# Fitting a minibinder to the cell wall protein PhiA

A binder at this site on PhiA, a cell wall protein from the fungal family Pleosporaceae, must satisfy mixed chemistry. Strands offer aromatic and aliphatic side chains, while the surrounding loops present methionines, glycines, amides and charges of both signs. The problem is to cover the nonpolar surface without leaving polar groups buried and unpaired.

Target sequence: MKFTTAAVVAAAAGLATALPADAKIKDGDVFTIQTIRSGSDLQYNTWKAVQNSLVINAGEQNAACGPEPHNYASFQLNNGTLYLYTANPPQQLFVDRSGMGQGVIQYTTGAQGMARNGERRTFAVNDDGNLVFRDQTGQEIGFQACKPSLDGGYSVWLDIVTNPAGADECLGFTARAIKEENPVKCLYTTNP

Starting 64-residue binder: DEYKYVDEVKKKIPNGSTAIIDIYKVGKMYMAIVYHKYPDEDEPTEFTLPFEDKDKLENYLNSV

Predicted complex (target, then binder):
Amino acid sequence: MKFTTAAVVAAAAGLATALPADAKIKDGDVFTIQTIRSGSDLQYNTWKAVQNSLVINAGEQNAACGPEPHNYASFQLNNGTLYLYTANPPQQLFVDRSGMGQGVIQYTTGAQGMARNGERRTFAVNDDGNLVFRDQTGQEIGFQACKPSLDGGYSVWLDIVTNPAGADECLGFTARAIKEENPVKCLYTTNP
Amino acid sequence: DEYKYVDEVKKKIPNGSTAIIDIYKVGKMYMAIVYHKYPDEDEPTEFTLPFEDKDKLENYLNSV
Repeated sequence: MKFTTAAVVAAAAGLATALPADAKIKDGDVFTIQTIRSGSDLQYNTWKAVQNSLVINAGEQNAACGPEPHNYASFQLNNGTLYLYTANPPQQLFVDRSGMGQGVIQYTTGAQGMARNGERRTFAVNDDGNLVFRDQTGQEIGFQACKPSLDGGYSVWLDIVTNPAGADECLGFTARAIKEENPVKCLYTTNP
Repeated sequence: DEYKYVDEVKKKIPNGSTAIIDIYKVGKMYMAIVYHKYPDEDEPTEFTLPFEDKDKLENYLNSV
């Protein structure tokens, strides 16, 4: 019964242990992001990408993923830029930390320009296996999940502004990156 | 849910840029599409913010 005992302990108790170097997420690897916040309804839920935003516990993603259903988002890093795992066109994340943007996280599609104050090349998976935003000094900034998102559930924000967009229910969490062995390419939905 | 146009708000930012904020109602929520433009640029850039209700949207609009 090794999977029941070791997997439960690793998933529930030993979560902060650094991964071996050859098991770490590297540029080019495709991964999902699992939300870790014990005692909340975020726990173990996987990020979705819907209408330019990242969401947790929301409804159907409705991404175009070929013949197989795929109701979660897959990601890839390249030199600090976080991509959704797509064929064409590419879909890329940015963060807007300005006073107007308040830490919003959205993706662009194809040749679309990001917000003027948007930042890319700031994402990393750290030695603990967690996705973080890494600022210019190398300090790690995490994420928060705020209710409600447009499709229900939580939207994901950078954890820099208390109550972004006036949201009353925000929870910080750990974004565990989980490598996918057989990932599926999708085109994720955008705003109308 | 369908986006239903509500209003447009224009803001002049002290740094000389302009924000045009188009407001839509989507179900019970409000969505602001913020177009941020400098005078010397041809195309604005945009991002979208969700608001749970009109009061939270109005507080944001007054703060920017």

All structures and binding effects described here come from computation, and none has been measured. Each mutant is built on the incumbent, the best design so far, and compared with it.

## 1. F47->E

Binder F47, on strand 4, rests against target M100, G101, V104 and A115. With glutamate there, the mutant ranks lower and has no reliable pose. A carboxylate is probably a poor substitute for a ring on this largely nonpolar patch.

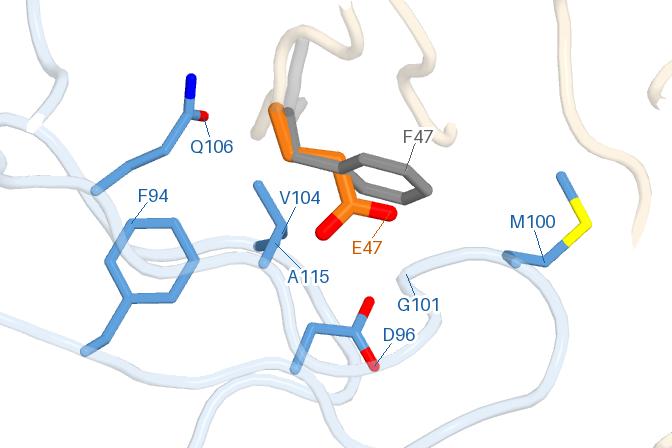
F47->E near target M100, G101, V104 and A115, with the old side chain gray, the new one orange and target residues blue. These views use one predicted model apiece and draw its polar contacts as dashes; the discussion ignores those that don't recur across predictions.

## 2. Y38->D + T45->I + L49->F

Binder loop residue Y38 lies against target R116. On strand 4, T45 contacts target M114, A115 and R116 and hydrogen-bonds to the R116 backbone, while L49 touches target V104 and W157.

Predicted binding is reduced, and the model cannot place the mutant with confidence. Losing the tyrosine ring, losing the threonine hydroxyl or adding bulk at position 49 could each be responsible.

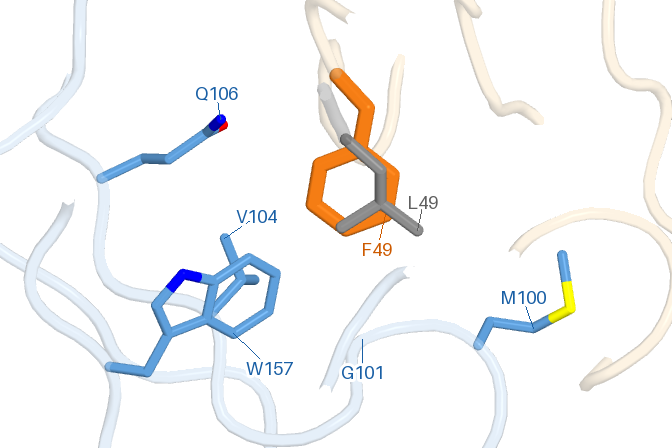
L49->F beside target M100, G101, V104 and W157.

## 3. F47->Y

This change adds a hydroxyl to the binder ring that covers target M100, G101, V104 and A115. Predicted affinity decreases sharply, and no dependable pose emerges. Together with the glutamate result, this suggests that the patch disfavors polar groups, even on an aromatic ring.

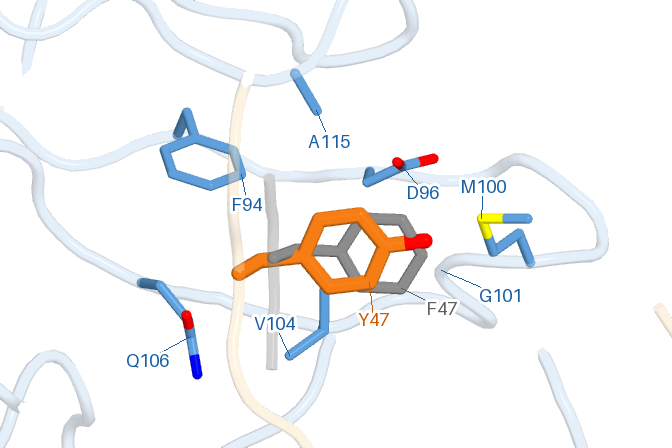
F47->Y among target F94, D96, M100, G101, V104 and A115.

## 4. K56->A

From the binder's helix, K56 forms a salt bridge with target D168, leans on target G166 and hydrogen-bonds to its backbone. The alanine mutant is a far poorer predicted binder, with an uncertain placement. A methyl group has neither the reach nor the charge for those polar interactions, which likely explains the loss.

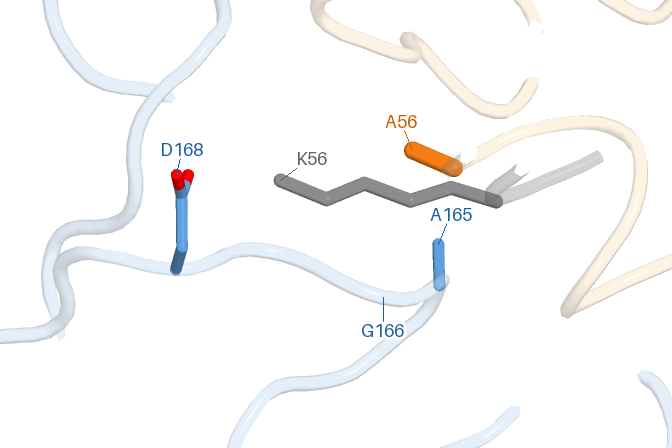
K56->A near target A165, G166 and D168.

## 5. Y60->A

Further along the binder's helix, Y60 contacts target M100 and Q102 and hydrogen-bonds to the M100 backbone. Truncating it is predicted to weaken binding greatly, and leaves no trustworthy pose. Ring and hydroxyl disappear together, so either or both may be what holds this target loop.

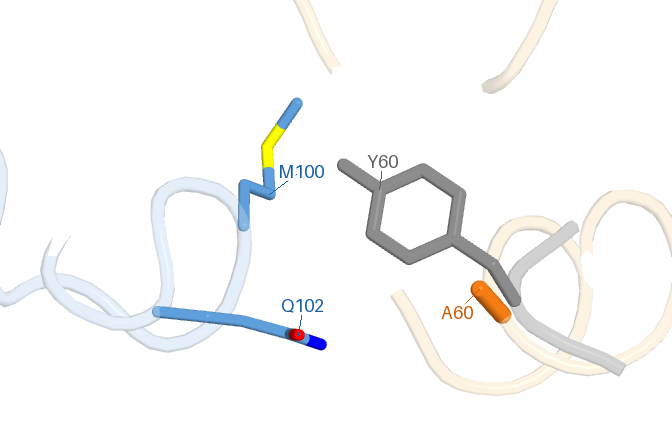
Y60->A with target M100 and Q102, the mutant overlaid on the earlier design's pose.

## 6. P50->Y

Binder P50, in strand 4, sits against target W157. The mutant ranks lower, and its binding mode is unresolved. Tyrosine may be too large for the space, or the strand may depend on proline's constrained backbone.

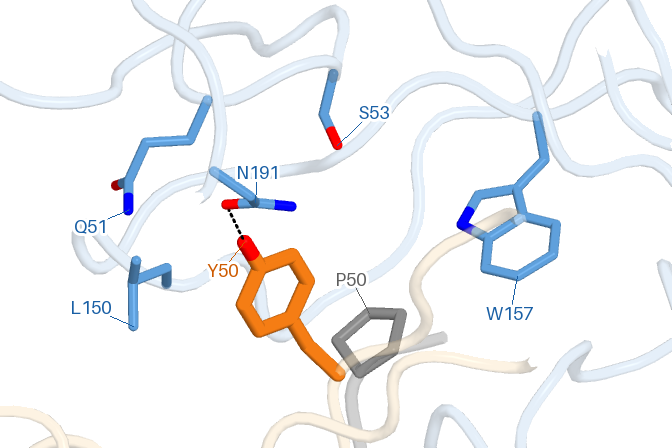
P50->Y near target Q51, L150, W157 and N191.

## 7. M31->K

On binder strand 3, M31 touches target L150. Predicted binding is improved with lysine, and this mutant becomes the incumbent.

K31 hydrogen-bonds to target Q51 and N191. Lysine plausibly suits this border between nonpolar and polar surface because it keeps a long aliphatic stem and adds a donor at the tip. The gain comes even though binder A19 leaves target M100 and binder D1 now lies near the like-charged target D151.

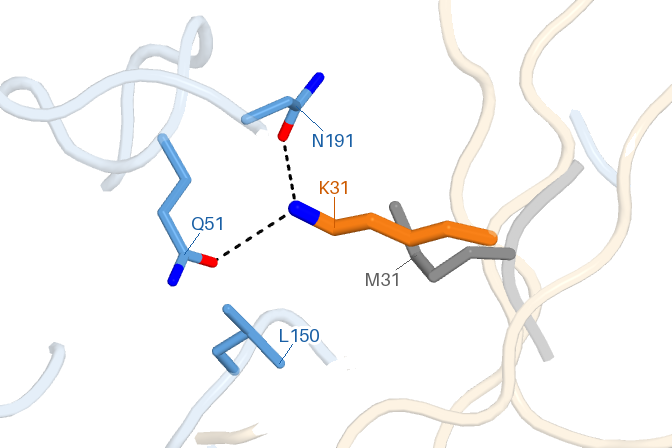
M31->K with target Q51, L150 and N191.

## 8. T48->S

Binder T48, in strand 4, hydrogen-bonds to target N191 and, through its backbone, to target Q106. Predicted affinity increases substantially, so S48 is carried forward with K31.

Serine keeps both interactions and adds a hydrogen bond to Q106. Binder Y24 now meets target P192, and binder I33 meets target N191. Meanwhile binder K31 switches to the backbone of target Q51, and binder Y3 loses its bond to N191. Removing the methyl group may free the hydroxyl and let the surfaces settle closer.

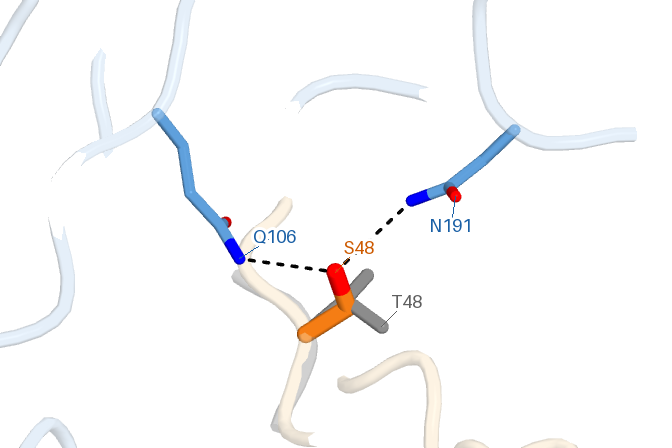
T48->S beside target Q106 and N191.

## 9. D1->L + L49->H + S63->N

The binder's N-terminal D1 only grazes target L150, its L49 contacts target V104 and W157, and its helix residue S63 has no consistent partner. The mutant is a better predicted binder and takes over as incumbent with all three changes.

L1 packs against target L150, and removes a negative charge from near target D151. H49 gives up V104 but touches target G101, W157 and A165 and hydrogen-bonds to the target M100 backbone, which neither leucine nor phenylalanine could do with its side chain. N63 still has no steady contact. Elsewhere, binder Y3 regains its bond to target N191, and binder P50 leaves W157. L1 and H49 both offer plausible explanations, but neither is tested alone.

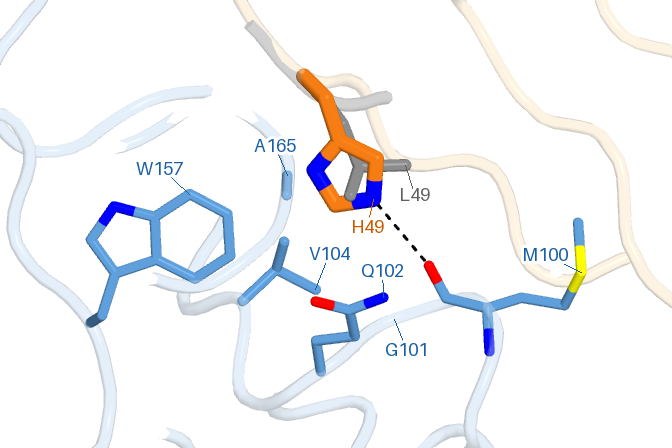
L49->H among target M100, G101, V104, W157 and A165.

## 10. E41->R

Binder loop residue E41 contacts target A115 and R116, forming a salt bridge with R116 and a hydrogen bond to its backbone. Reversing the charge is predicted to weaken binding severely.

R41 scarcely reaches R116, and binder T45 and E46 lose interactions too. Replacing an ion pair with two positive charges probably loosens this whole edge.

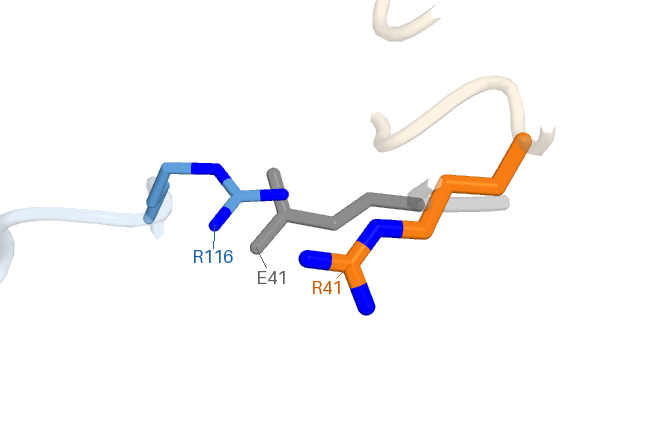
E41->R with target R116, the old binder overlaid on the new pose.

## 11. H36->E

H36, on binder strand 3, lies against target M100. The mutant ranks far below the incumbent.

E36 sits close to target D96, and binder E41 loses its hold on target A115 and the R116 backbone. Trading a ring contact for repulsion between carboxylates is the likely cost, and new contacts elsewhere, such as binder A19 with M100, do not offset it.

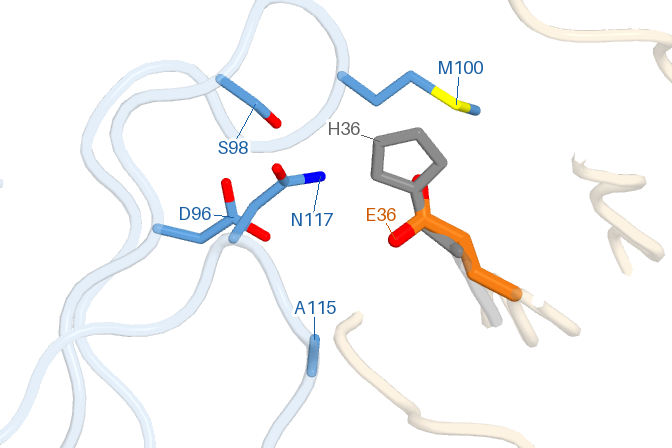
H36->E near target D96, S98 and M100.

## 12. D40->N + P44->Y + P50->A

In a binder loop, D40 forms a salt bridge with target R116 and P44 brushes target G113, M114 and A115. Binder P50 now rests on target L150. Predicted binding is greatly reduced.

N40 has no stable partner, Y44 touches G113, and A50 still reaches L150. Binder E46 moves near the like-charged target D96. The lost salt bridge is a reasonable suspect, but removing the prolines could also disturb the backbone.

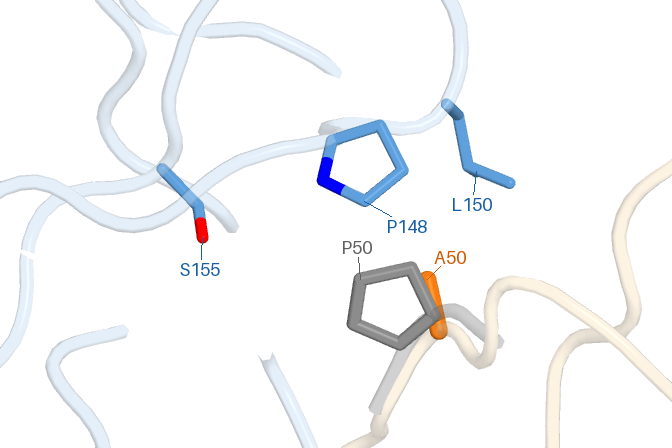
P50->A with target P148, L150 and S155.

## 13. I33->N

Binder I33, in strand 3, presses against target N191. The asparagine mutant is a much poorer predicted binder.

N33 makes no lasting contact. Binder L1 leaves target L150 and binder Y3 leaves target Q51, while binder A19, I21 and V34 meet target M100, which suggests a shifted pose. Isoleucine probably supplies packing and strand support that an amide cannot, even opposite a polar residue.

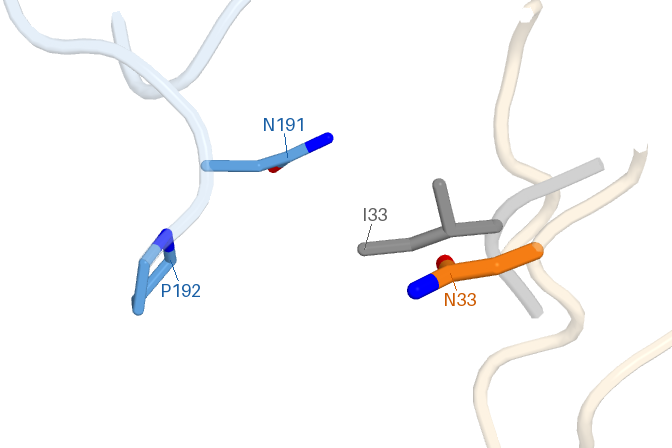
I33->N beside target N191 and P192.

## 14. I33->Q + E46->L + K56->R

In the incumbent, I33 touches target N191, E46 on strand 4 hydrogen-bonds to target Q112, and K56 pairs with target D168. Predicted affinity decreases steeply, and the complex cannot be modelled with confidence.

Another amide at position 33 fits the previous result, but leucine also removes the hydrogen bonding at position 46. Arginine keeps the charge at 56 with a different shape, and its own effect is unknown.

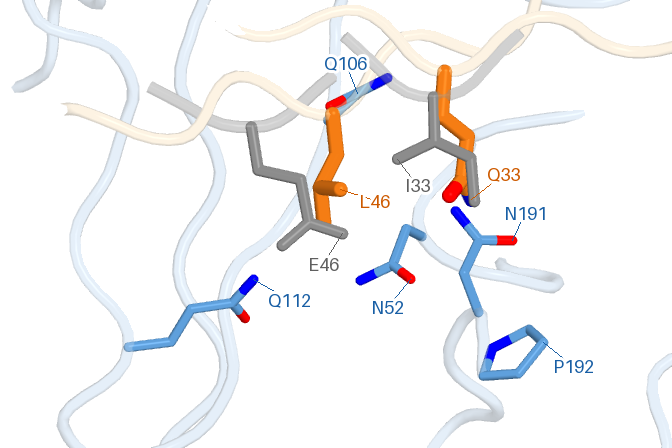
E46->L + I33->Q with target Q106, Q112, N191 and P192.

## 15. V34->H

V34, on binder strand 3, makes only glancing contact with target M100. This mutant ranks much lower.

H34 is just as marginal at the interface, so its own contacts do not explain the result. Binder E41 loses contacts with target A115 and R116, hinting at an indirect effect on the binder's shape.

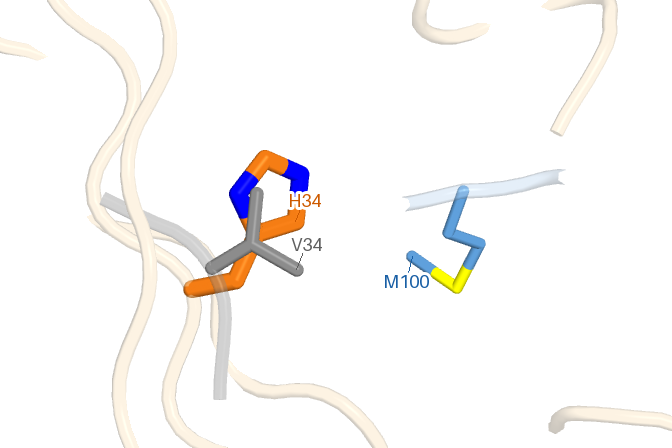
V34->H near target M100.

## 16. F51->Q

Binder F51, in strand 4, covers target A165 and G166. Glutamine is predicted to weaken binding markedly, and no convincing pose is found. These small target residues likely offer a flat surface that suits a ring better than a flexible amide.

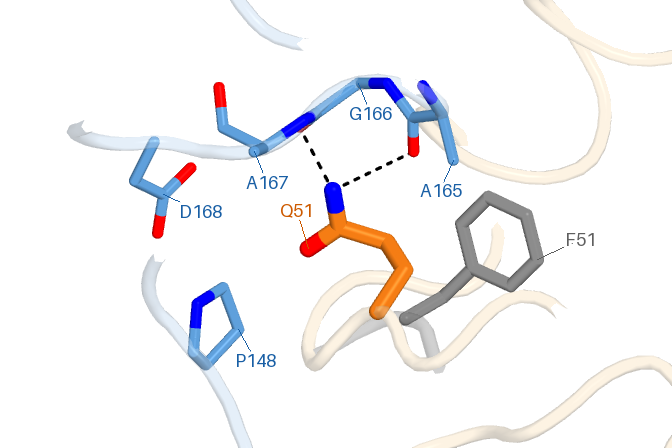
F51->Q near target P148, A165, G166 and D168.

## What the predictions favor against PhiA

The best design is mutant 9, which carries D1->L + M31->K + T48->S + L49->H + S63->N. It ranks far above the start, and its interface is predicted with confidence.

Final sequence: LEYKYVDEVKKKIPNGSTAIIDIYKVGKMYKAIVYHKYPDEDEPTEFSHPFEDKDKLENYLNNV

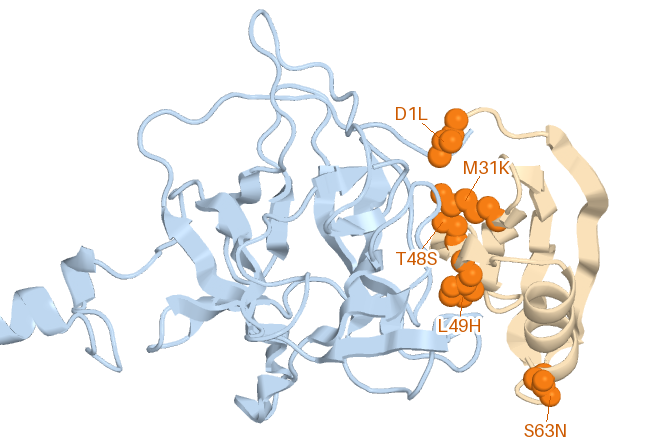
The final complex, with the target pale blue, the binder pale orange and side chains that differ from the start as orange spheres.

Binder strand 4 carries the center of the interface. The predictions favor phenylalanine at 47 over target F94, M100, G101 and V104, a small hydroxyl at 48 by target Q106 and N191, proline at 50, and phenylalanine at 51 over target A165 and G166. Histidine at 49 and leucine at 1 fit well, although their support comes from a combined change.

Around this center, the favored binder residues are lysine at 31 for target Q51 and N191, isoleucine at 33 against N191, and histidine at 36 and tyrosine at 60 against target M100. Charges do best when they complement the target, with binder E41, and perhaps D40, facing R116 and binder K56 facing D168.

The changes to avoid are polar groups at binder 47, amides at 33 or 51, alanine at 56 or 60, tyrosine at 50, an acid near target D96 and a positive charge facing target R116. Binder V34 is also best kept, since even a residue with little target contact can matter to predicted binding.